# A nanobody against an actinomycete N-acetyltransferase, mutant by mutant

The target was an N-acetyltransferase from Actinomycetes: MTNEHAVFEAAEAFQAATEQLTGILPNGFHERGPADALLAVTGSMIPVLNGIMSVADEPDAEEIKLLCEKAEPHVQQLPWSIRLRGEAGAEITALAAQHGLSTQLRQPFMLLPLADGRAEGREADPRQEHSGPESVTVRPLGDDEYETFAAVLGTAFGAPPVIISSLYTPHVLSQPFIKAYVAEADGAPVAAGLAIVTERHVGLANIGTLPEHRRRGAGRAVVEAILRDARVAGAHTAYLHSSDEALAFFEEAGFRTEESWVAFTA

The starting nanobody (VHH) was: QVQLQESGGGLVQPGGSLRLSCAASGFSVSTAFLSWVRQAPGEGREWVSSIMGRRTKIYYADSVKGRFTIARDNVKNTLYLLMDSLKSDDTAVYYCARLGGGFDASSWGQGTQVTVSS

Modelled complex:
């Protein structure tokens, strides 16, 4: 049977989570368009954290045009994006280019059912993920540990840590729908990840492992901790956007690609 | 599709200078968020410098500020790191990276070795 309904609900959950995060930021701005696309500006230097997100099967080009015009005064000093499910077509592609958003990135959208005994994800073999034994402990981060979170992810992603800590502040990390995790090896942080928790869904974001610790199970341990806590909290579906490079990693954790999104960035 | 290839590493004496290059394909460096990250022998990776956005914002780690300069050449679609006043502590494999449009992944190059020794 088709799971189009489950994929759409996860996409809506991601859009709602983005709106909720933006809404708790002191200088965040968000607005819904007439066809329910989201304009959200977090102030982050991360492009996909500012701009327009439509989860419609067929995005409304007139709505996107309107929202681009509304976005311009808010994003003049920020990177931003237009994010859509599937393919955009020539009209929206040209519109994005008119706003300097000429780079297209494909973002696989992956799901893992958590509810029902027959809908469980596949458990990866830990021995295939490890180059050798490594004592890894995963724990939630306190909101006062936001700089540790930013340091691990900054190195993992190749970004200035301050870009990450300026969004994921103690205020943000204290929110009940946001849960940050760290994996430690011999007491040192080596991987981190973020869960965005709603009633039926958990979104995984910012899963980063220090390069020298990849394929040793630290990143997988973070994902497994998020999924374990989400199951206890009653979530039915986990979702995430992956890069092409991380596809195999998330597939081994039990996720499956259900569709791809396109992001238009500068 | 997106590819990054570093070059320009080598052996240099303390106090010397070196210019690293990172040739990019599959995207434009003029608007991308690009970084240099290094890994010294036996240590974890360390973020070094970033250049970001159409209106160009530049960041440096405290350990290299004043000695290193990040730049890009839009015609050659290439990112550079000019390293002056090199110290033995700067010995590392240097990687260039692109911060993608997503939450959880960057594209990385293969790395180029810089060795500062007398």

Every structure and binding outcome here was computed, and none was measured.

## G102R and F103I

For the G102R/F103I mutant, the interface was predicted to bind worse. In the binder's CDR3 loop, Gly102 had grazed target Ile46 and Val48, while Phe103 had rested against target Leu49 and Asn206. The mutant could not be placed reliably. A long, charged arginine may have suited this hydrophobic patch poorly, but the two mutations could not be separated. The starting sequence remained the working design.

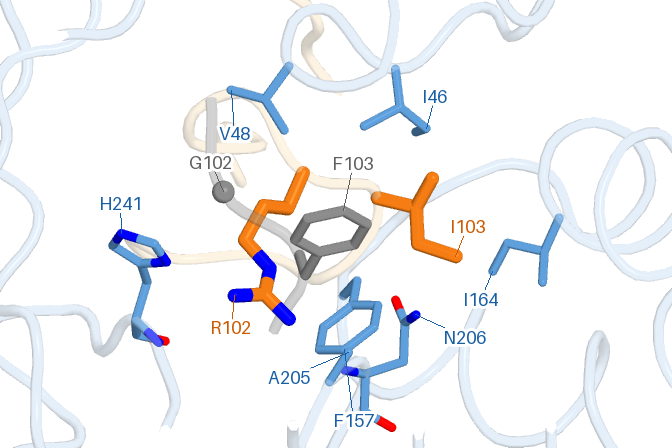
G102R and F103I laid onto the earlier pose near target Ile46, Val48 and Asn206, with old side chains gray, new ones orange and target residues blue. Only one of the repeated predictions is pictured each time, with dashes for its possible hydrogen bonds; the text follows the consensus of the predictions, so the two can differ.

## G100E and S106F

According to the structural model, G100E with S106F left binding about the same. Both new CDR3 side chains only brushed the target, Glu100 at Pro47, Thr103 and Thr265, and Phe106 at Ala159. The binder shifted, and its Tyr59 and Leu99 lost contact with target Ile163 and Ala159, respectively. Neither mutation was kept.

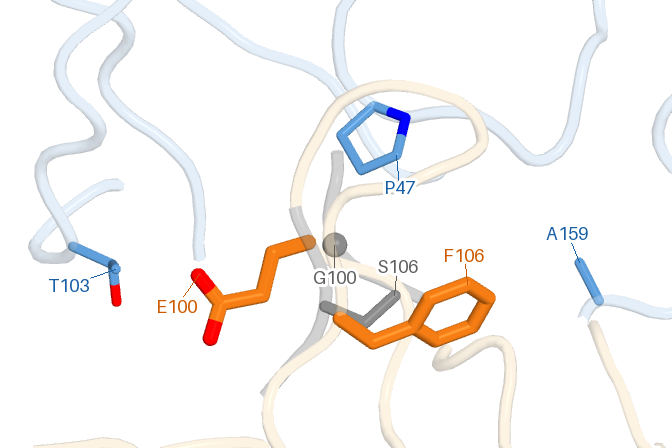
G100E and S106F near target Pro47, Thr103 and Ala159, with the old binder laid onto the new pose.

## G101P

Owing to G101P, the complex was predicted to strengthen greatly. Gly101 in CDR3 had only skimmed target Val48, Leu105 and Gln107. Proline nestled against target Pro47, Val48 and Leu105 and formed a backbone-to-backbone hydrogen bond with Val48. Nearby, binder Phe103 moved from target Leu49 and Asn206 to Pro47 and Ala159.

Proline offers a nonpolar ring and restricts backbone motion, so it probably both filled this hydrophobic site and steadied the loop. This mutant became the working design.

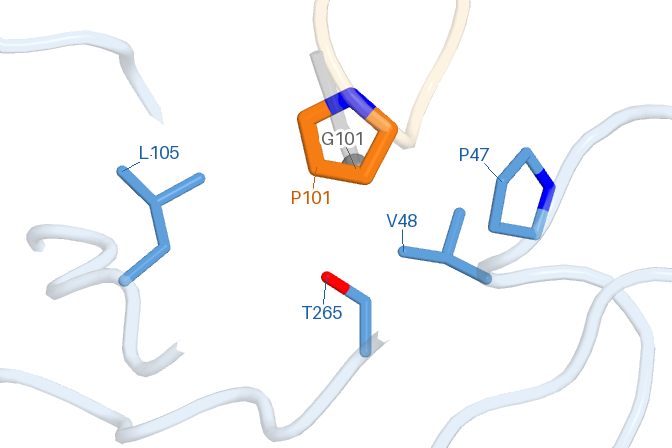
G101P beside target Pro47, Val48 and Leu105.

## D104R

As far as predicted binding went, D104R was strongly detrimental. Like the aspartate, the CDR3 arginine lay against target Phe157, and it added a hydrogen bond to the backbone of target Ile207. Binder Ala105 replaced Ser106 in bonding to the Phe157 backbone. Binder Leu99 lost target Gly158, and binder Phe103 left target Pro47 for Pro160 and Ile164. These mixed changes did not clearly explain so large a drop. The mutant was set aside.

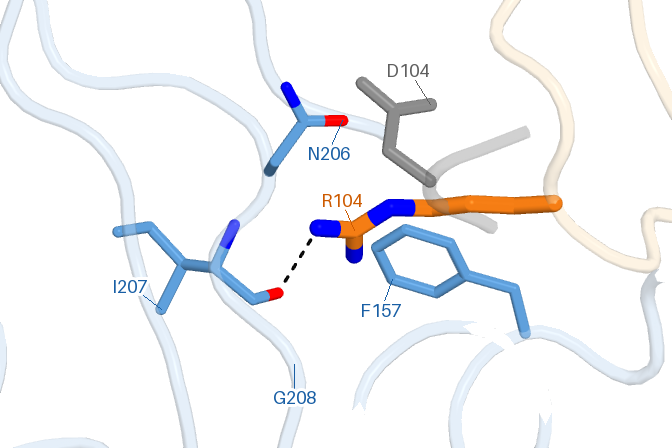
D104R beside target Phe157, Asn206 and Ile207.

## F33T, R55K, K57G and L99T

For the mutant carrying F33T, R55K, K57G and L99T, predicted binding was far worse, and it was discarded. Binder Phe33 had covered target Met45, Pro47 and Pro79, Lys57 had leaned on target Met45, and Leu99 had met target Gly158 and Ala159. Shrinking all three plausibly removed useful nonpolar surface, although no dependable pose emerged to show it.

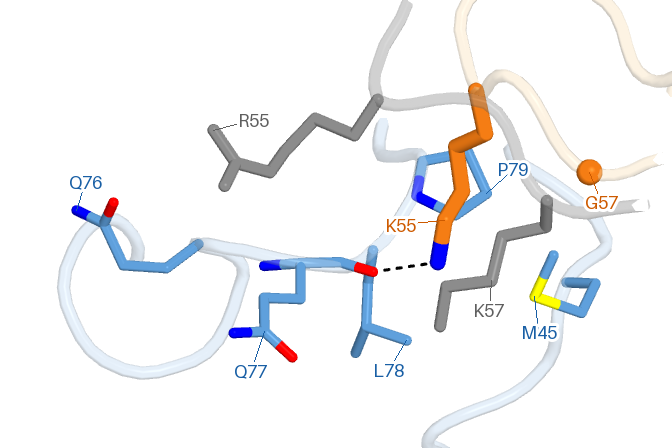
R55K and K57G near target Met45, Gln76 and Gln77.

## T56G, K57V, G102W and D104A

According to the model, T56G, K57V, G102W and D104A together decreased binding. Binder Val57 and Ala104 retained their respective contacts with target Met45 and Phe157. Binder Trp102 reached target Val48, Gln107 and His241, but neighboring Pro101 lost its backbone hydrogen bond to Val48. The bulky indole may have disturbed the loop, though it was not tested alone. The working design stayed unchanged.

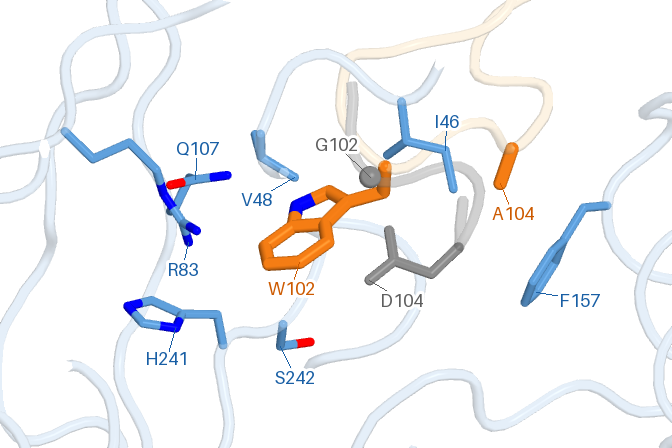
G102W and D104A among target Val48, Gln107, Phe157 and His241.

## S35N and S50L

With S35N and S50L, the modelled complex weakened sharply. Binder Ser35 in CDR1 had hydrogen-bonded to the backbone of target Gly158, and Ser50 in CDR2 had sat against target Pro160. The mutant's placement was uncertain, but larger side chains may have left too little room for this target loop. Both serines were retained.

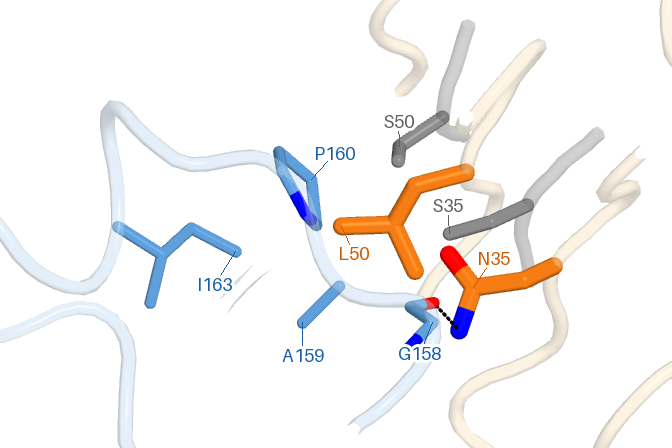
S35N and S50L near target Gly158, Ala159 and Pro160.

## T31W and P101Q

For predicted binding, T31W with P101Q was highly detrimental. Binder position 31 touched target Ala266 either way. Gln101 gave up proline's hydrophobic contacts and its bond to target Val48, instead meeting target Ser243 and hydrogen-bonding to the Arg106 backbone. The pose shifted, and binder Phe33 left target Pro47 and Pro79. Given the earlier effect of G101P alone, losing proline was the likelier cause. Neither mutation was kept.

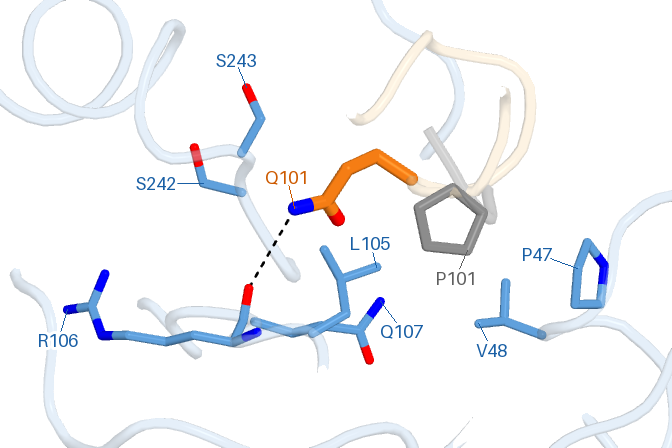
P101Q among target Val48, Leu105, Arg106 and Ser243.

## F103L and D104R

For the F103L/D104R mutant, the interface was predicted to bind better. Binder Leu103 kept phenylalanine's contacts with target Ile46, Pro47 and Ile163, though not Ala159. Binder Arg104 again lay along target Phe157 and bonded to the Ile207 backbone, while binder Ala105 bonded to the Phe157 backbone.

D104R alone had fared far worse in the same background, so leucine made the difference when arginine was present. Perhaps its smaller side chain let CDR3 accommodate the arginine more comfortably. F103L was not tested alone, and both mutations entered the working design.

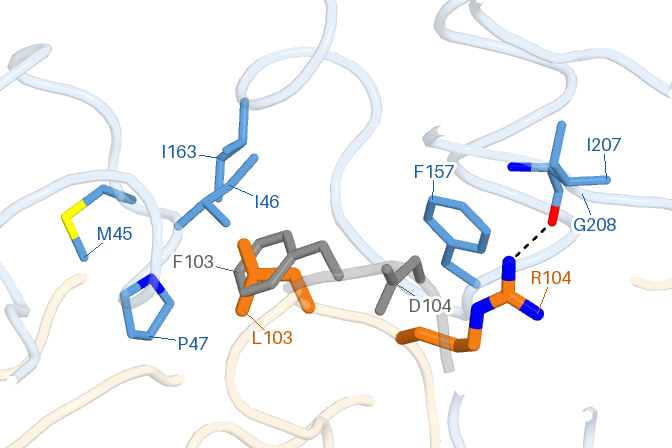
F103L and D104R among target Ile46, Pro47, Phe157, Ile163 and Ile207.

## F33Q, M52F, T56N and R104E

In the structural model, F33Q, M52F, T56N and R104E left binding essentially unaffected. Binder Gln33 made only faint contact with target Pro47 and Pro79, and Glu104 lost the bond to target Ile207. Binder Phe52, however, added target Met45 to its Pro160 and Ile163 contacts. Gains and losses may have cancelled, and the mutant was not adopted.

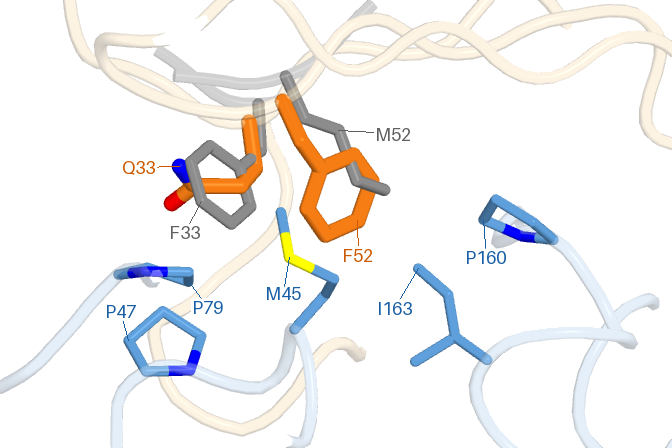
M52F and F33Q near target Met45, Pro47, Pro79 and Pro160.

## F33M, R55E, L99D and L103D

Owing to F33M, R55E, L99D and L103D, the complex was expected to weaken greatly, and no reliable pose was found. Binder Leu99 had contacted target Ala159, and Leu103 had lain among target Ile46, Pro47 and Ile163. Burying aspartate in such nonpolar surroundings is costly, which offered one likely explanation. Binder Arg55's hydrogen bond to the backbone of target Gln76 was also at stake. All four mutations were dropped.

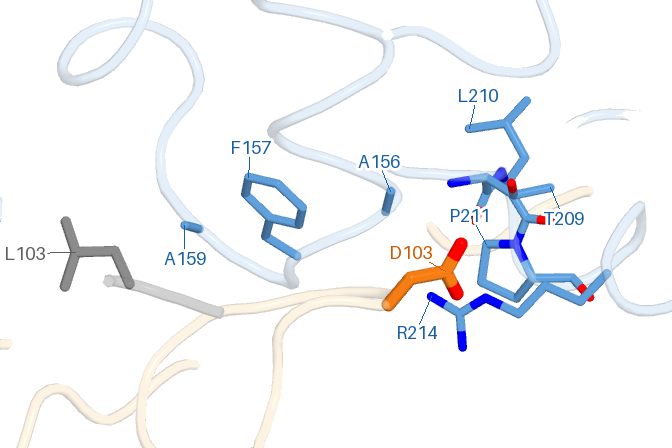
L103D laid onto the earlier pose, with target Phe157, Ala159 and Pro211.

## M52L, T56G, G102T and S106D

As far as computed binding went, the combination of M52L, T56G, G102T and S106D was beneficial. Binder Thr102 settled against target Val48, which glycine had only grazed, and Leu52 traded target Pro160 and Ile163 for Met45. Binder Gly56 made no steady contact, and Asp106 scarcely reached target Glu245. Threonine's modest size may have suited the space beside the valine, but no single mutation could be credited. All four joined the working design.

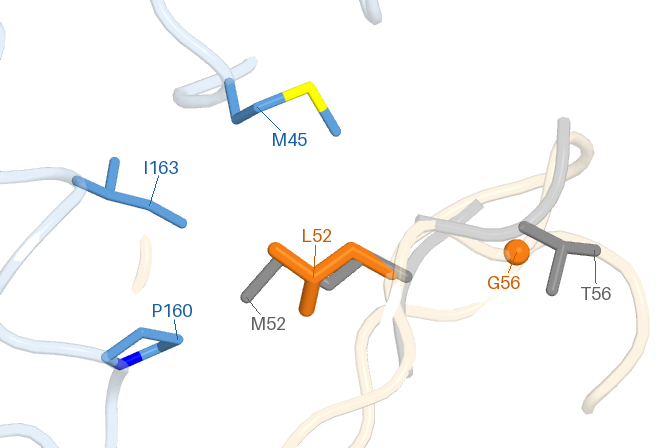
M52L and T56G with target Met45, Pro160 and Ile163.

## F33T, S35W, Y59L and R104Y

For the mutant with F33T, S35W, Y59L and R104Y, the modelled interface bound far worse. Binder Trp35 covered target Gly158 through Pro160 but lacked serine's hydrogen bond. Thr33 lost target Pro47 and Pro79, Leu59 held only target Val162, and Tyr104 lost the bond to target Ile207. The binder shifted, possibly pushed by the tryptophan, and its framework residues Arg45 and Trp47 parted from target Pro211 and Ala159, respectively. The mutant was discarded.

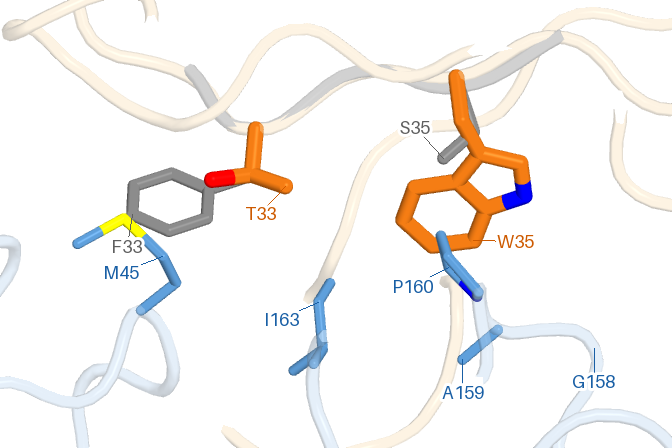
S35W and F33T near target Met45, Gly158 and Pro160, with the old binder laid onto the new pose.

## T102Y and A105N

According to the model, T102Y with A105N decreased binding. Binder Tyr102 kept target Val48 and added hydrogen bonds to target Arg83 and Gln107, while Asn105 preserved the backbone bond with target Phe157. The contacts did not explain the decline, although every mutant with a large residue at binder position 102 had lost ground. Neither mutation was kept.

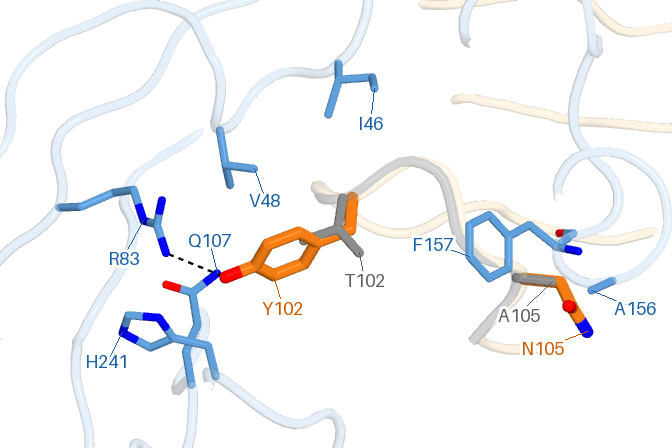
T102Y and A105N among target Val48, Arg83, Gln107 and Phe157.

## S35T

With S35T, the predicted complex held together about as before. Binder Thr35 preserved the hydrogen bond to the backbone of target Gly158, suggesting that either small hydroxyl side chain would serve. Binder Arg45 came near the like-charged target Arg214 without an evident net cost. The working design kept serine.

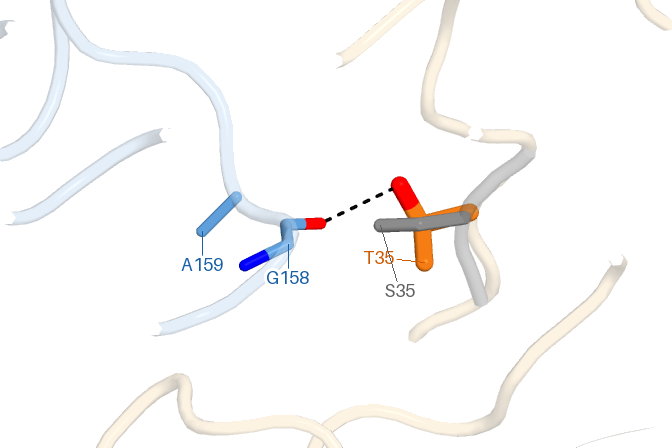
S35T beside target Gly158 and Ala159.

## K57I, T102G, L103G and R104E

In terms of predicted binding, K57I, T102G, L103G and R104E were together detrimental and were not kept. Binder Ile57 still met target Met45, while Glu104 kept target Phe157 but lost the Ile207 bond. The two glycines left only glancing contact where threonine and leucine had covered target Ile46, Val48, Ala159 and Ile163. Lost hydrophobic contact and a floppier CDR3 probably contributed.

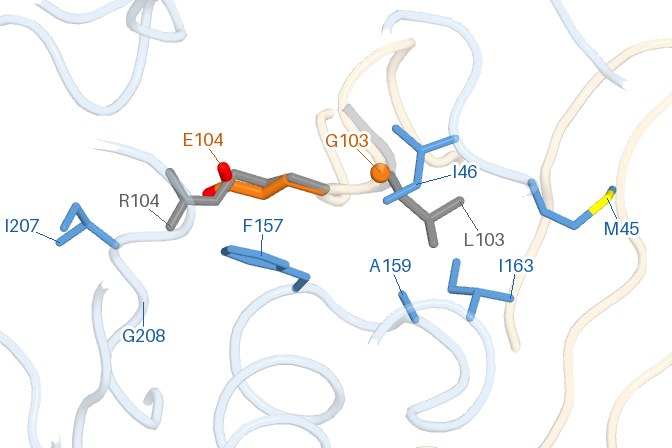
L103G and R104E among target Ile46, Phe157, Ile163 and Ile207.

## The final design and what the target favors

The best design carried M52L, T56G, G101P, G102T, F103L, D104R and S106D. It was predicted to bind far better than the start, with a confidently modelled interface.

Its sequence was: QVQLQESGGGLVQPGGSLRLSCAASGFSVSTAFLSWVRQAPGEGREWVSSILGRRGKIYYADSVKGRFTIARDNVKNTLYLLMDSLKSDDTAVYYCARLGPTLRADSWGQGTQVTVSS

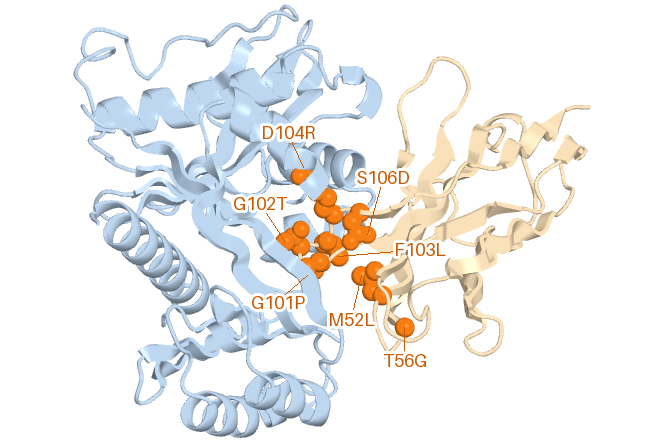
The final complex, with the target pale blue, the binder pale orange and side chains that differ from the start as orange spheres.

The predictions favored a CDR3 fitted against two largely nonpolar target stretches, Met45 to Val48 and Phe157 to Ile163. Proline at binder position 101 had the clearest support. Beside it, the best design used a compact threonine at 102 and a hydrophobic leucine at 103. Binder Arg104 and Ala105 hydrogen-bonded to the target backbone, although the arginine was favored only alongside Leu103.

Elsewhere, the binder's aromatic Phe33, Trp47 and Tyr59 covered target prolines, while its Leu52 and Lys57 met target Met45. Small residues at binder positions 35 and 50, with a hydroxyl at 35, appeared to suit the target's Gly158 to Pro160 loop.

Mostly through combined mutations, the predictions argued against replacing binder Pro101, adding bulk at 35, 50 or 102, putting charge at 99 or 103, or stripping 102 and 103 back to glycine.